Biochemist: The target is a DUF1285 domain-containing protein from Thalassolituus: MTLDELAHQLGIKATSSKLPPVMSWNPELSGDMDMVIRKDGTWWHEGVKIERKKLVQVFSTILRKEGDDYFLLTPVEKWRIRVEDLPFVVNMIERDQGGLFAALNIDGVVEITTDNFALSELDGLMIPMIHIRDGLWARFSRNAYYQLIEECDAIEDATPEVSVRGGLVSLG

The starting binder is a 116-residue nanobody: QVQLVESGGGLVQPGGRLRLSCAASGFTFGKSYMQWYRQSPGTERELVAAIYSGGGRTDYGDSVKGRFTISRDNAKTTVYLEMNSLKPEDTATYYCSAVNSPSSYWGRGTQVTVSS

A model of the two together, with the target as the first chain:
């Protein structure tokens, strides 16, 4: 399937605020697509970076993770893609009163909570990640992780912690 | 080690009901995104239902909406699938899956057969 064909099936509905009901669809596997989400959250089709932000945002709405595999789905097609680390990236964080918020590379904001925050290994280090939806997670970028460390009040030699709405999250 | 053990499958008549259970251990269950899949011989596996870690959001495949209900008990580290109005086309091996990014885990499955 080409990018134009996939975009056509979506009906160019990028302005809709409502996510497609991807979790309800079960089409037959159509095959592998040469699409890669790189560690920095950029999307590459057939070795060429997709520069159109709206197109990346639209494709991100039809992602589904099944086991260790990732797919792009429409009601009638299912294409396996490759994801190098996690499908989304936290570009920056911002404190707003008592809440701490993450801004995503795919345009969106998610509040960091004790329920959606975790650490996982990336290149030998335990790096923060947050759950966005449907088993899809975002990795903290280097800049966002630095910002998170700056939110810590703890004296060193203790596990760093950051205050979020509902409690504390640990950096390790 | 992570374990997911499904149970509650069996032979049932059309129109019948079953309740599947998936007992989990070896990971932080309260933060996990849990799913049920099914697969019949010669077909691709099919997403049946999914439930968020807090239990507040659920999703269902179109073929089972209104007939199946997913739920979880975080204190018992168990996810359930209540299956009502069963049809022959629901015959499959049912698998529990835990999505704890970056890794995912699968159970061995339990057989459900809907036949007269």
């Amino acid at each position: 399937m080409t990018l134009d064909e996939l975009a056509h099936q979506l009906g160019i509905k990028a302005t809709s605020s409502k996510l497609p009901p991807v979790m309800s669809w079960n089409p037959e596997l159509s095959g592998d697509m040469d699409m890669v989400i790189r560690k920095d959250g950029t999307w590459w089709h057939e070795g060429v970076k997709i520069e159109r932000k709206k197109l990346v945002q639209v494709f991100s709405t039809i992602l589904r993770k099944e086991g260790d595999d990732y797919f792009l789905l429409t009601p009638v097609e299912k294409w396996r893609i490759r994801v190098e680390d996690l499908p989304f990236v936290v570009n920056m964080i911002e404190r707003d009163q008592g809440g701490l918020f993450a801004a995503l590379n795919i345009d969106g904001v998610v509040e960091i909570t004790t329920d959606n925050f975790a650490l996982s290994e990336l290149d030998g280090l335990m790096i923060p990640m947050i759950h966005i939806r449907d088993g899809l997670w975002a990795r903290f970028s280097r800049n966002a992780y630095y910002q998170l460390i700056e939110e810590c009040d703890a004296i060193e030699d203790a596990t760093p912690e950051v205050s979020v709405r509902g409690g504390l999250v640990s950096l390790g | 080690q992570v374990q997911l053990v499904e149970s509650g499958g069996g032979l049932v008549q059309p129109g019948g009901r079953l309740r599947l259970s998936c007992a989990a251990s070896g990971f932080t269950f309260g933060k996990s995104y849990m799913q049920w899949y099914r697969q019949s011989p010669g077909t691709e596996r099919e997403l049946v239902a999914a439930i968020y870690s807090g239990g507040g959001r659920t999703d269902y495949g179109d073929s089972v909406k209104g007939r199946f209900t997913i739920s979880r008990d975080n204190a018992k580290t168990t996810v359930y699938l209540e299956m009502n109005s069963l049809k022959p086309e629901d015959t499959a091996t049912y698998y529990c899956s835990a999505v704890n990014s970056p890794s995912s885990y699968w159970g061995r499955g339990t057989q459900v057969t809907v036949s007269s």

How does it sit?

Structural biologist: Every structure here, and every gain, loss or tie, is computed rather than measured. Numbering runs sequentially along each chain, without an antibody scheme.

The binder's CDR1 and CDR2 loops meet the target around Asp134, while CDR3 lies against target Lys65, Gly67, Asp68, Met129 and Trp137. The framework also takes part, touching target Met23, Asn26 and Glu66, among others.

Biochemist: What is your verdict on the first step, S104R: a help, a hindrance or neither?

Structural biologist: A large hindrance to predicted binding. In CDR3, Ser104 hydrogen-bonds to target Lys65, Gly67 and Asp68. With arginine, no reliable binding arrangement emerges, perhaps because the long side chain cannot fit against that loop.

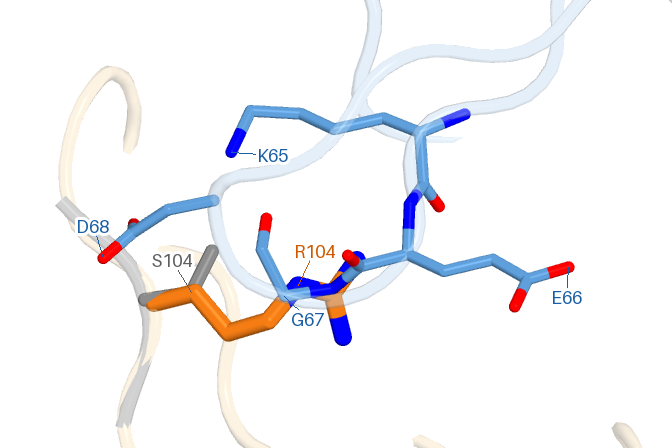
S104R is overlaid on the earlier pose near target Lys65 to Asp68, with the old side chain gray, the new one orange and target residues blue. Only one of the repeated predictions is pictured each time, with dashes for its possible hydrogen bonds; the text counts only contacts that most of the models share.

Biochemist: With S104G, would the complex be more or less stable?

Structural biologist: More stable, by prediction, and this becomes the running best. Glycine keeps only the backbone hydrogen bond to target Asp68, but binder Pro102 gains one to target Lys65, and binder Tyr33 meets target Met23. Removing the side chain may let CDR3 settle better.

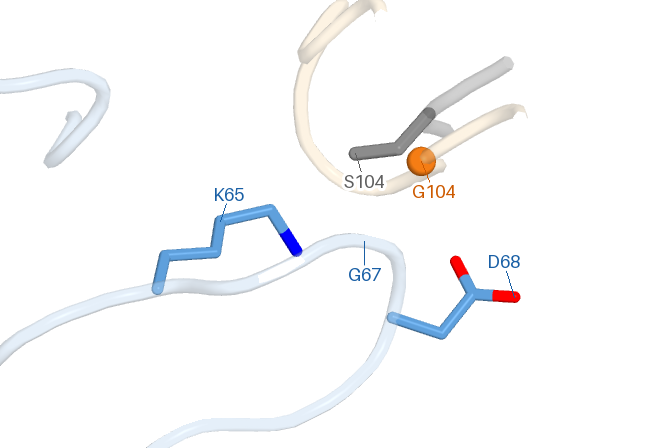
S104G is shown beside target Lys65, Gly67 and Asp68.

Biochemist: How does R57K look for binding?

Structural biologist: Unremarkable, with predicted binding about unchanged, so arginine stays. In the running best, this CDR2 residue only grazes target Asp134. Lysine forms a salt bridge there, but swapping one positive residue for another brings no clear benefit.

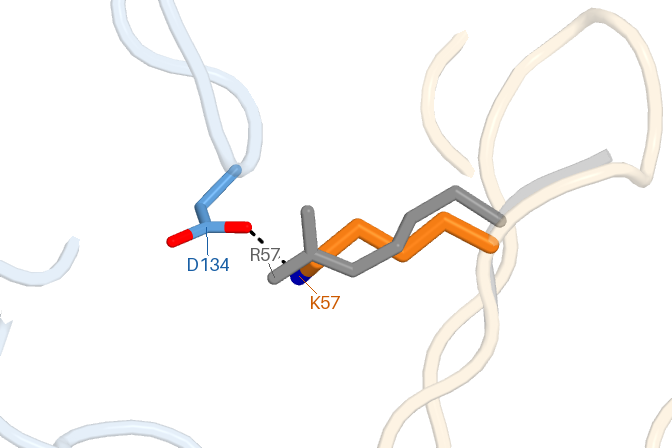
R57K is shown beside target Asp134.

Biochemist: Does D59L tend to improve or spoil binding?

Structural biologist: It is predicted to spoil it badly. CDR2's Asp59 rests against target Met23 and near the like charge of target Asp134, so leucine might seem a sensible replacement. Yet the variant cannot be placed with confidence, and the old contacts don't explain why.

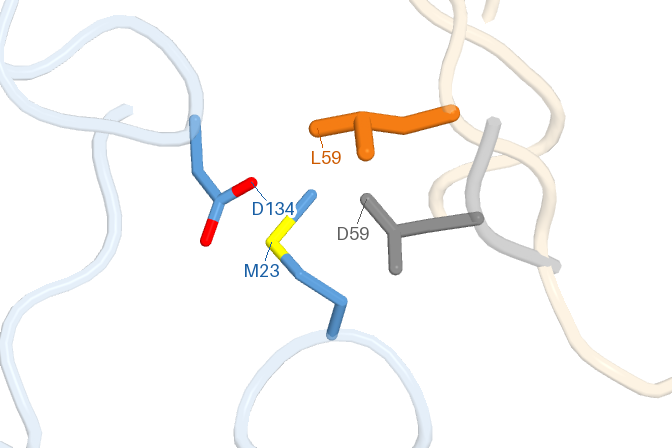
D59L is shown with target Met23 and Asp134.

Biochemist: Is S101G a help, a hindrance or neither?

Structural biologist: A predicted help, and it is carried forward. CDR3's Ser101 lies against target Trp137, which glycine only brushes. However, neighbouring Pro102 now contacts target Leu86, Ser120 and Met129, suggesting that glycine's flexibility lets the loop reach this largely nonpolar patch.

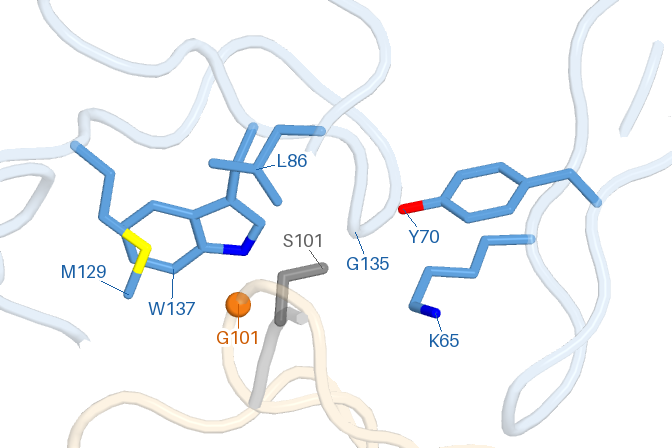
S101G is shown among target Lys65, Leu86, Met129 and Trp137.

Biochemist: If T28P, S53A and N100F went in together, would the complex be more or less stable?

Structural biologist: More stable in the model, so all three join the running best. In CDR3, Asn100 has no lasting contact, whereas phenylalanine nestles against target Ala118, Met129 and Trp137, good hydrophobic partners for a ring. CDR1 position 28 still makes no steady contact, and CDR2 position 53 still skims target Asp115. Elsewhere, binder Tyr33 gains target His131, while binder Leu47 loses target Asn26 and Arg64. Phenylalanine is a plausible contributor, but no variant isolates it.

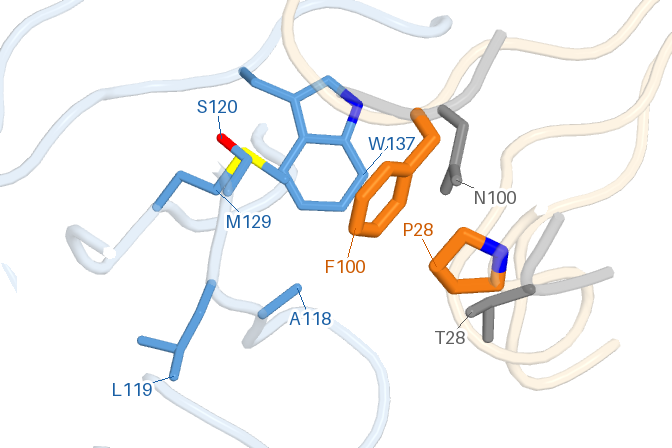
N100F and T28P are shown with target Ala118, Met129 and Trp137.

Biochemist: How does G101W look?

Structural biologist: Very poor; predicted binding deteriorates sharply. Binder Gly101 lightly touches target Lys65, Tyr70, Leu86, Met129 and Trp137. Tryptophan leaves no trustworthy pose, probably because that spot has too little room.

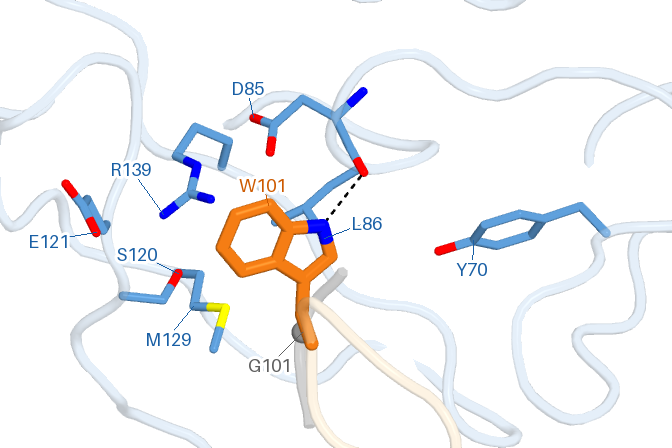
G101W is shown among target Tyr70, Leu86, Ser120 and Met129.

Biochemist: Does Y52K improve or spoil binding?

Structural biologist: It is expected to spoil it. CDR2's Tyr52 lies against target His131 and Arg133 and hydrogen-bonds to Asp134. Lysine holds none of these contacts, so a complementary charge seems no substitute for the ring and its hydroxyl.

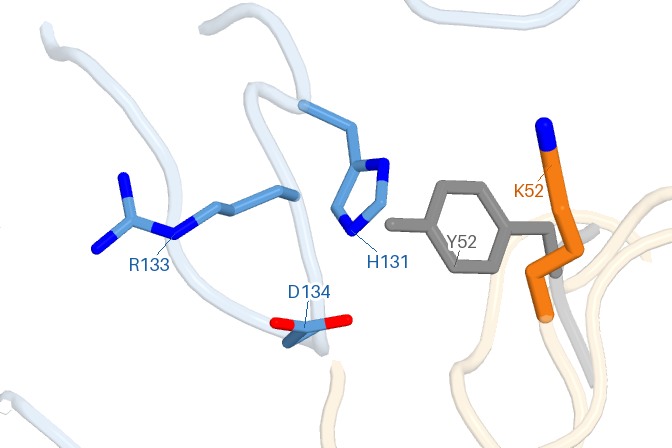
Y52K is shown with target His131, Arg133 and Asp134.

Biochemist: What is your verdict on K31N, Y33N and S103I together?

Structural biologist: A major hindrance, as computed. In CDR1, Asn31 loses lysine's hydrogen bonds to the backbone of target Thr114 and Phe117. Binder Asn33 hydrogen-bonds to target His131 but gives up tyrosine's packing against Asp134, and binder Tyr52 loses contacts too. CDR3 position 103 stays peripheral. The CDR1 losses may matter most, though the mutations aren't separated.

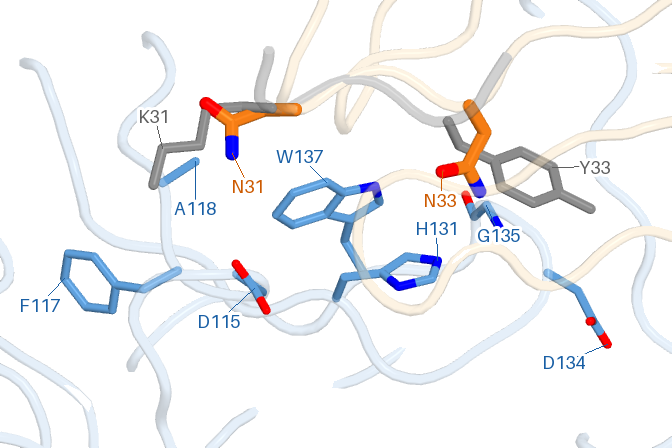
K31N and Y33N are shown with target Phe117, Ala118, His131 and Asp134.

Biochemist: Would Y33D alone make the complex more or less stable?

Structural biologist: Less stable, the prediction says. Aspartate hydrogen-bonds to target His131 and the Gly135 backbone, but the ring's packing against His131 and Asp134 disappears. Binder Tyr52 also comes away from target His131 and Arg133. New hydrogen bonds apparently don't repay the lost aromatic surface.

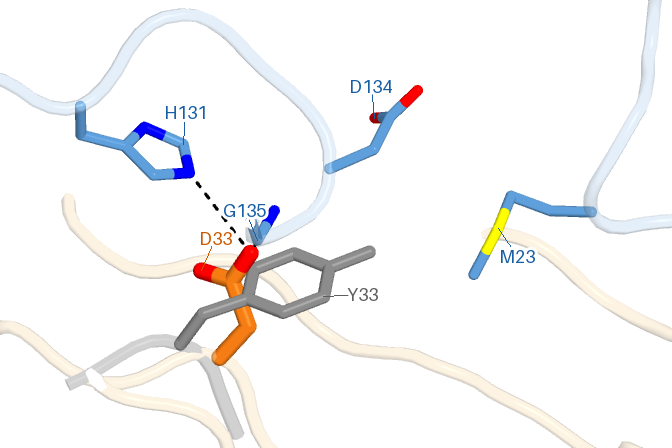
Y33D is shown with target Met23, His131, Asp134 and Gly135.

Biochemist: How do A53Q, P102Y and S103G look together?

Structural biologist: Poor; modelled binding deteriorates. Binder Gln53 gains a hydrogen bond to target His131. Binder Tyr102 trades proline's contact with target Leu86 for Asp85 and a backbone hydrogen bond to Lys65. Binder position 103 remains marginal, while Gly104 loses its bond to target Asp68. A disturbed CDR3 could outweigh the gains.

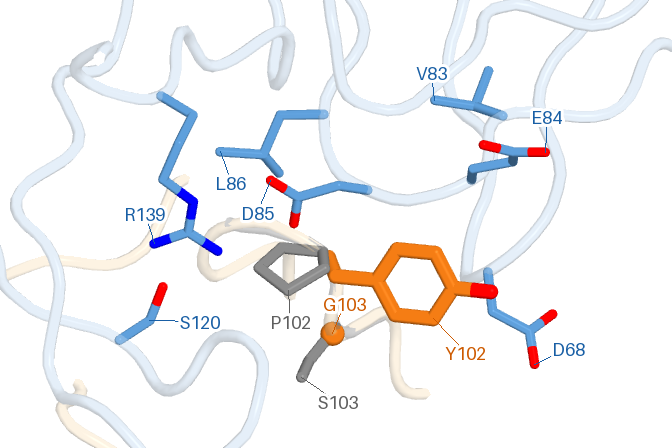
P102Y and S103G are shown with target Asp68, Asp85 and Leu86.

Biochemist: Do A53V, D59E and Y105L together improve or spoil binding?

Structural biologist: They spoil it in the prediction. Binder Val53 now touches target His131, while binder Tyr33 loses it, possibly through competition for space. Binder Glu59 has no steady partner, and CDR3's Leu105 loses tyrosine's faint touch on target Gly67. No single mutation can be blamed.

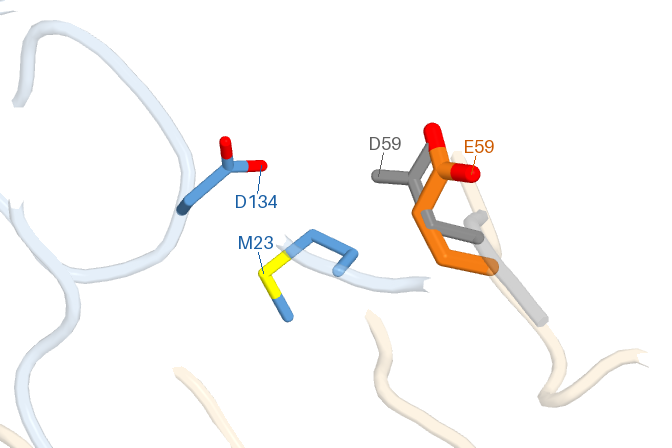
D59E is shown with target Met23 and Asp134.

Biochemist: Does G104H help, hinder or do neither?

Structural biologist: It hinders predicted binding. Histidine contacts target Glu66 and hydrogen-bonds to the Gly67 backbone, but the bond to target Asp68 goes. The binder's framework residues Tyr37 and Trp106 also lose target Glu66, so bulk here seems to displace neighbouring contacts.

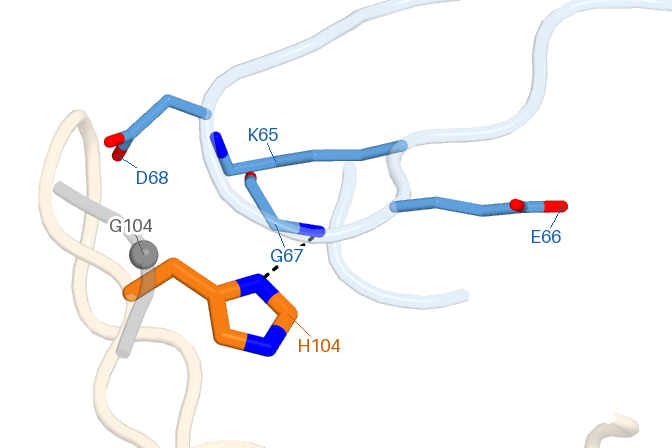
G104H is shown beside target Lys65 to Asp68.

Biochemist: With Y33T, A53D and P102D, would the complex be more or less stable?

Structural biologist: Far less stable, as modelled, with no dependable pose. The binder loses the Tyr33 ring from beside target His131 and the Pro102 ring from beside target Leu86. It also adds negative charge at position 53, near target Asp115. Any of these could contribute.

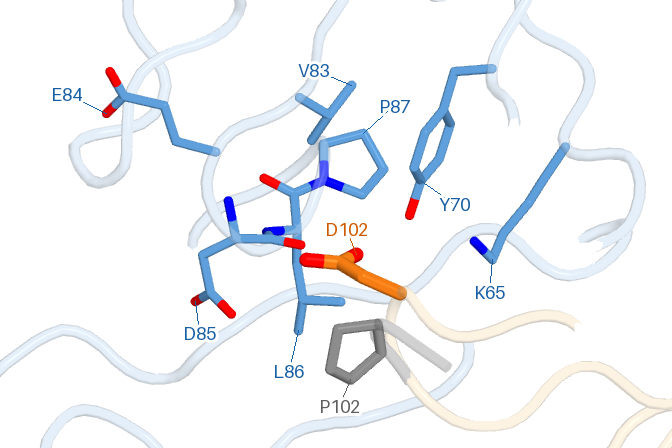
P102D is overlaid on the earlier pose near target Lys65, Asp85 and Leu86.

Biochemist: How does the combination S97D, S103N and G104P look?

Structural biologist: Very poor; computed binding falls steeply. Within CDR3, Asp97 only grazes target Gly67, as serine does, and Asn103 loses serine's faint contacts. Pro104 presses against target Gly67 and Asp68 without glycine's backbone hydrogen bond. Proline's rigidity and missing amide hydrogen may be responsible, though its effect isn't isolated.

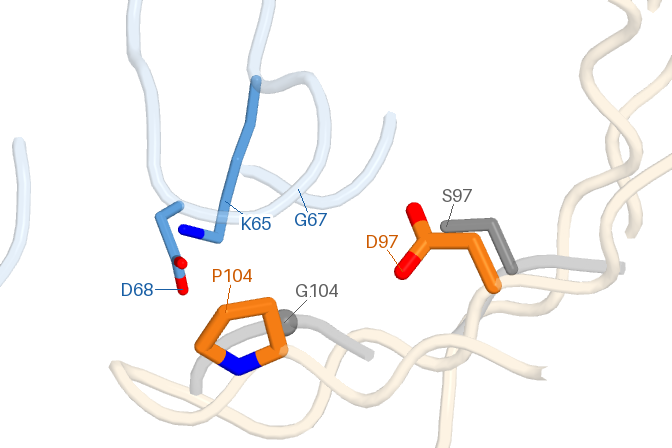
G104P and S97D are shown with target Lys65, Gly67 and Asp68.

Biochemist: Does V99I tend to improve or spoil binding?

Structural biologist: It seems to do neither in the model, so valine stays. Both side chains at this CDR3 position rest against target Lys65 and Gly135, and the extra carbon finds no new partner.

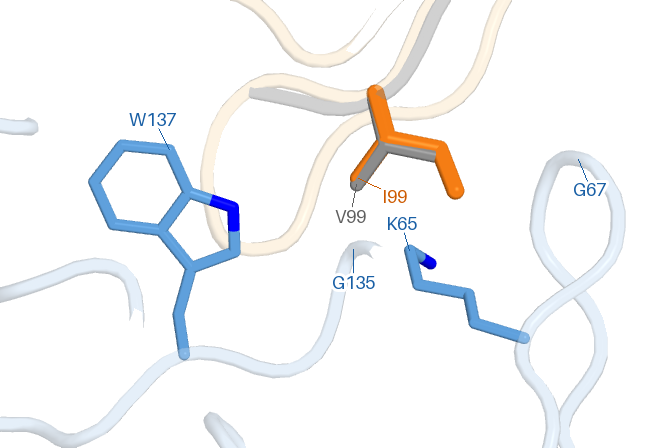
V99I is shown with target Lys65, Gly67, Gly135 and Trp137.

Biochemist: What is your verdict on S97K?

Structural biologist: A predicted hindrance. Lysine turns serine's light touch on target Gly67 into fuller contact, but binder Trp106 loses target Glu66. The longer side chain may crowd the base of CDR3.

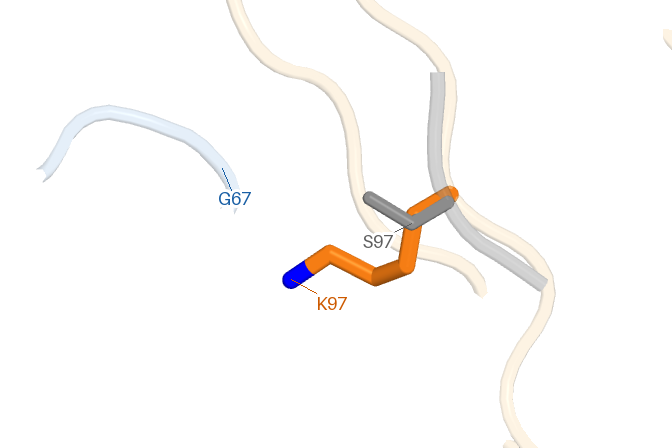
S97K is shown beside target Gly67.

Biochemist: Which design comes out best overall?

Structural biologist: The one carrying T28P, S53A, N100F, S101G and S104G, which is predicted to bind far better than the start: QVQLVESGGGLVQPGGRLRLSCAASGFPFGKSYMQWYRQSPGTERELVAAIYAGGGRTDYGDSVKGRFTISRDNAKTTVYLEMNSLKPEDTATYYCSAVFGPSGYWGRGTQVTVSS

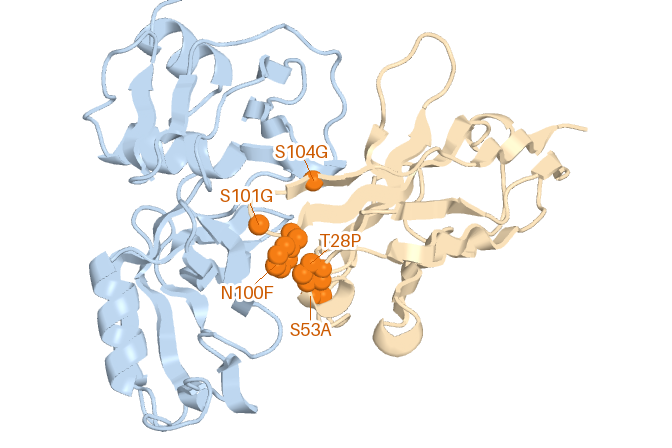
The final complex is shown with the target pale blue, the binder pale orange and the side chains that differ from the start as orange spheres.

Biochemist: So what does this target want from a binder?

Structural biologist: The predictions favor tyrosines at binder positions 33 and 52 against the target stretch from His131 to Gly135. Around them, binder Lys31 hydrogen-bonds to the target backbone, and either arginine or lysine at 57 can pair with target Asp134. Binder Asp59 is worth keeping, although the reason is unclear.

In CDR3, they favor nonpolar contacts combined with glycines. The best design has valine at 99, where isoleucine also serves, Phe100 on target Ala118, Met129 and Trp137, and Pro102 on target Leu86. Glycine is preferred at binder positions 101 and 104, with framework Tyr37 and Trp106 resting on target Glu66.

They argue against bulk at binder positions 97, 101 and 104, and against exchanging those two CDR tyrosines for charged or small polar residues, even when a new hydrogen bond appears.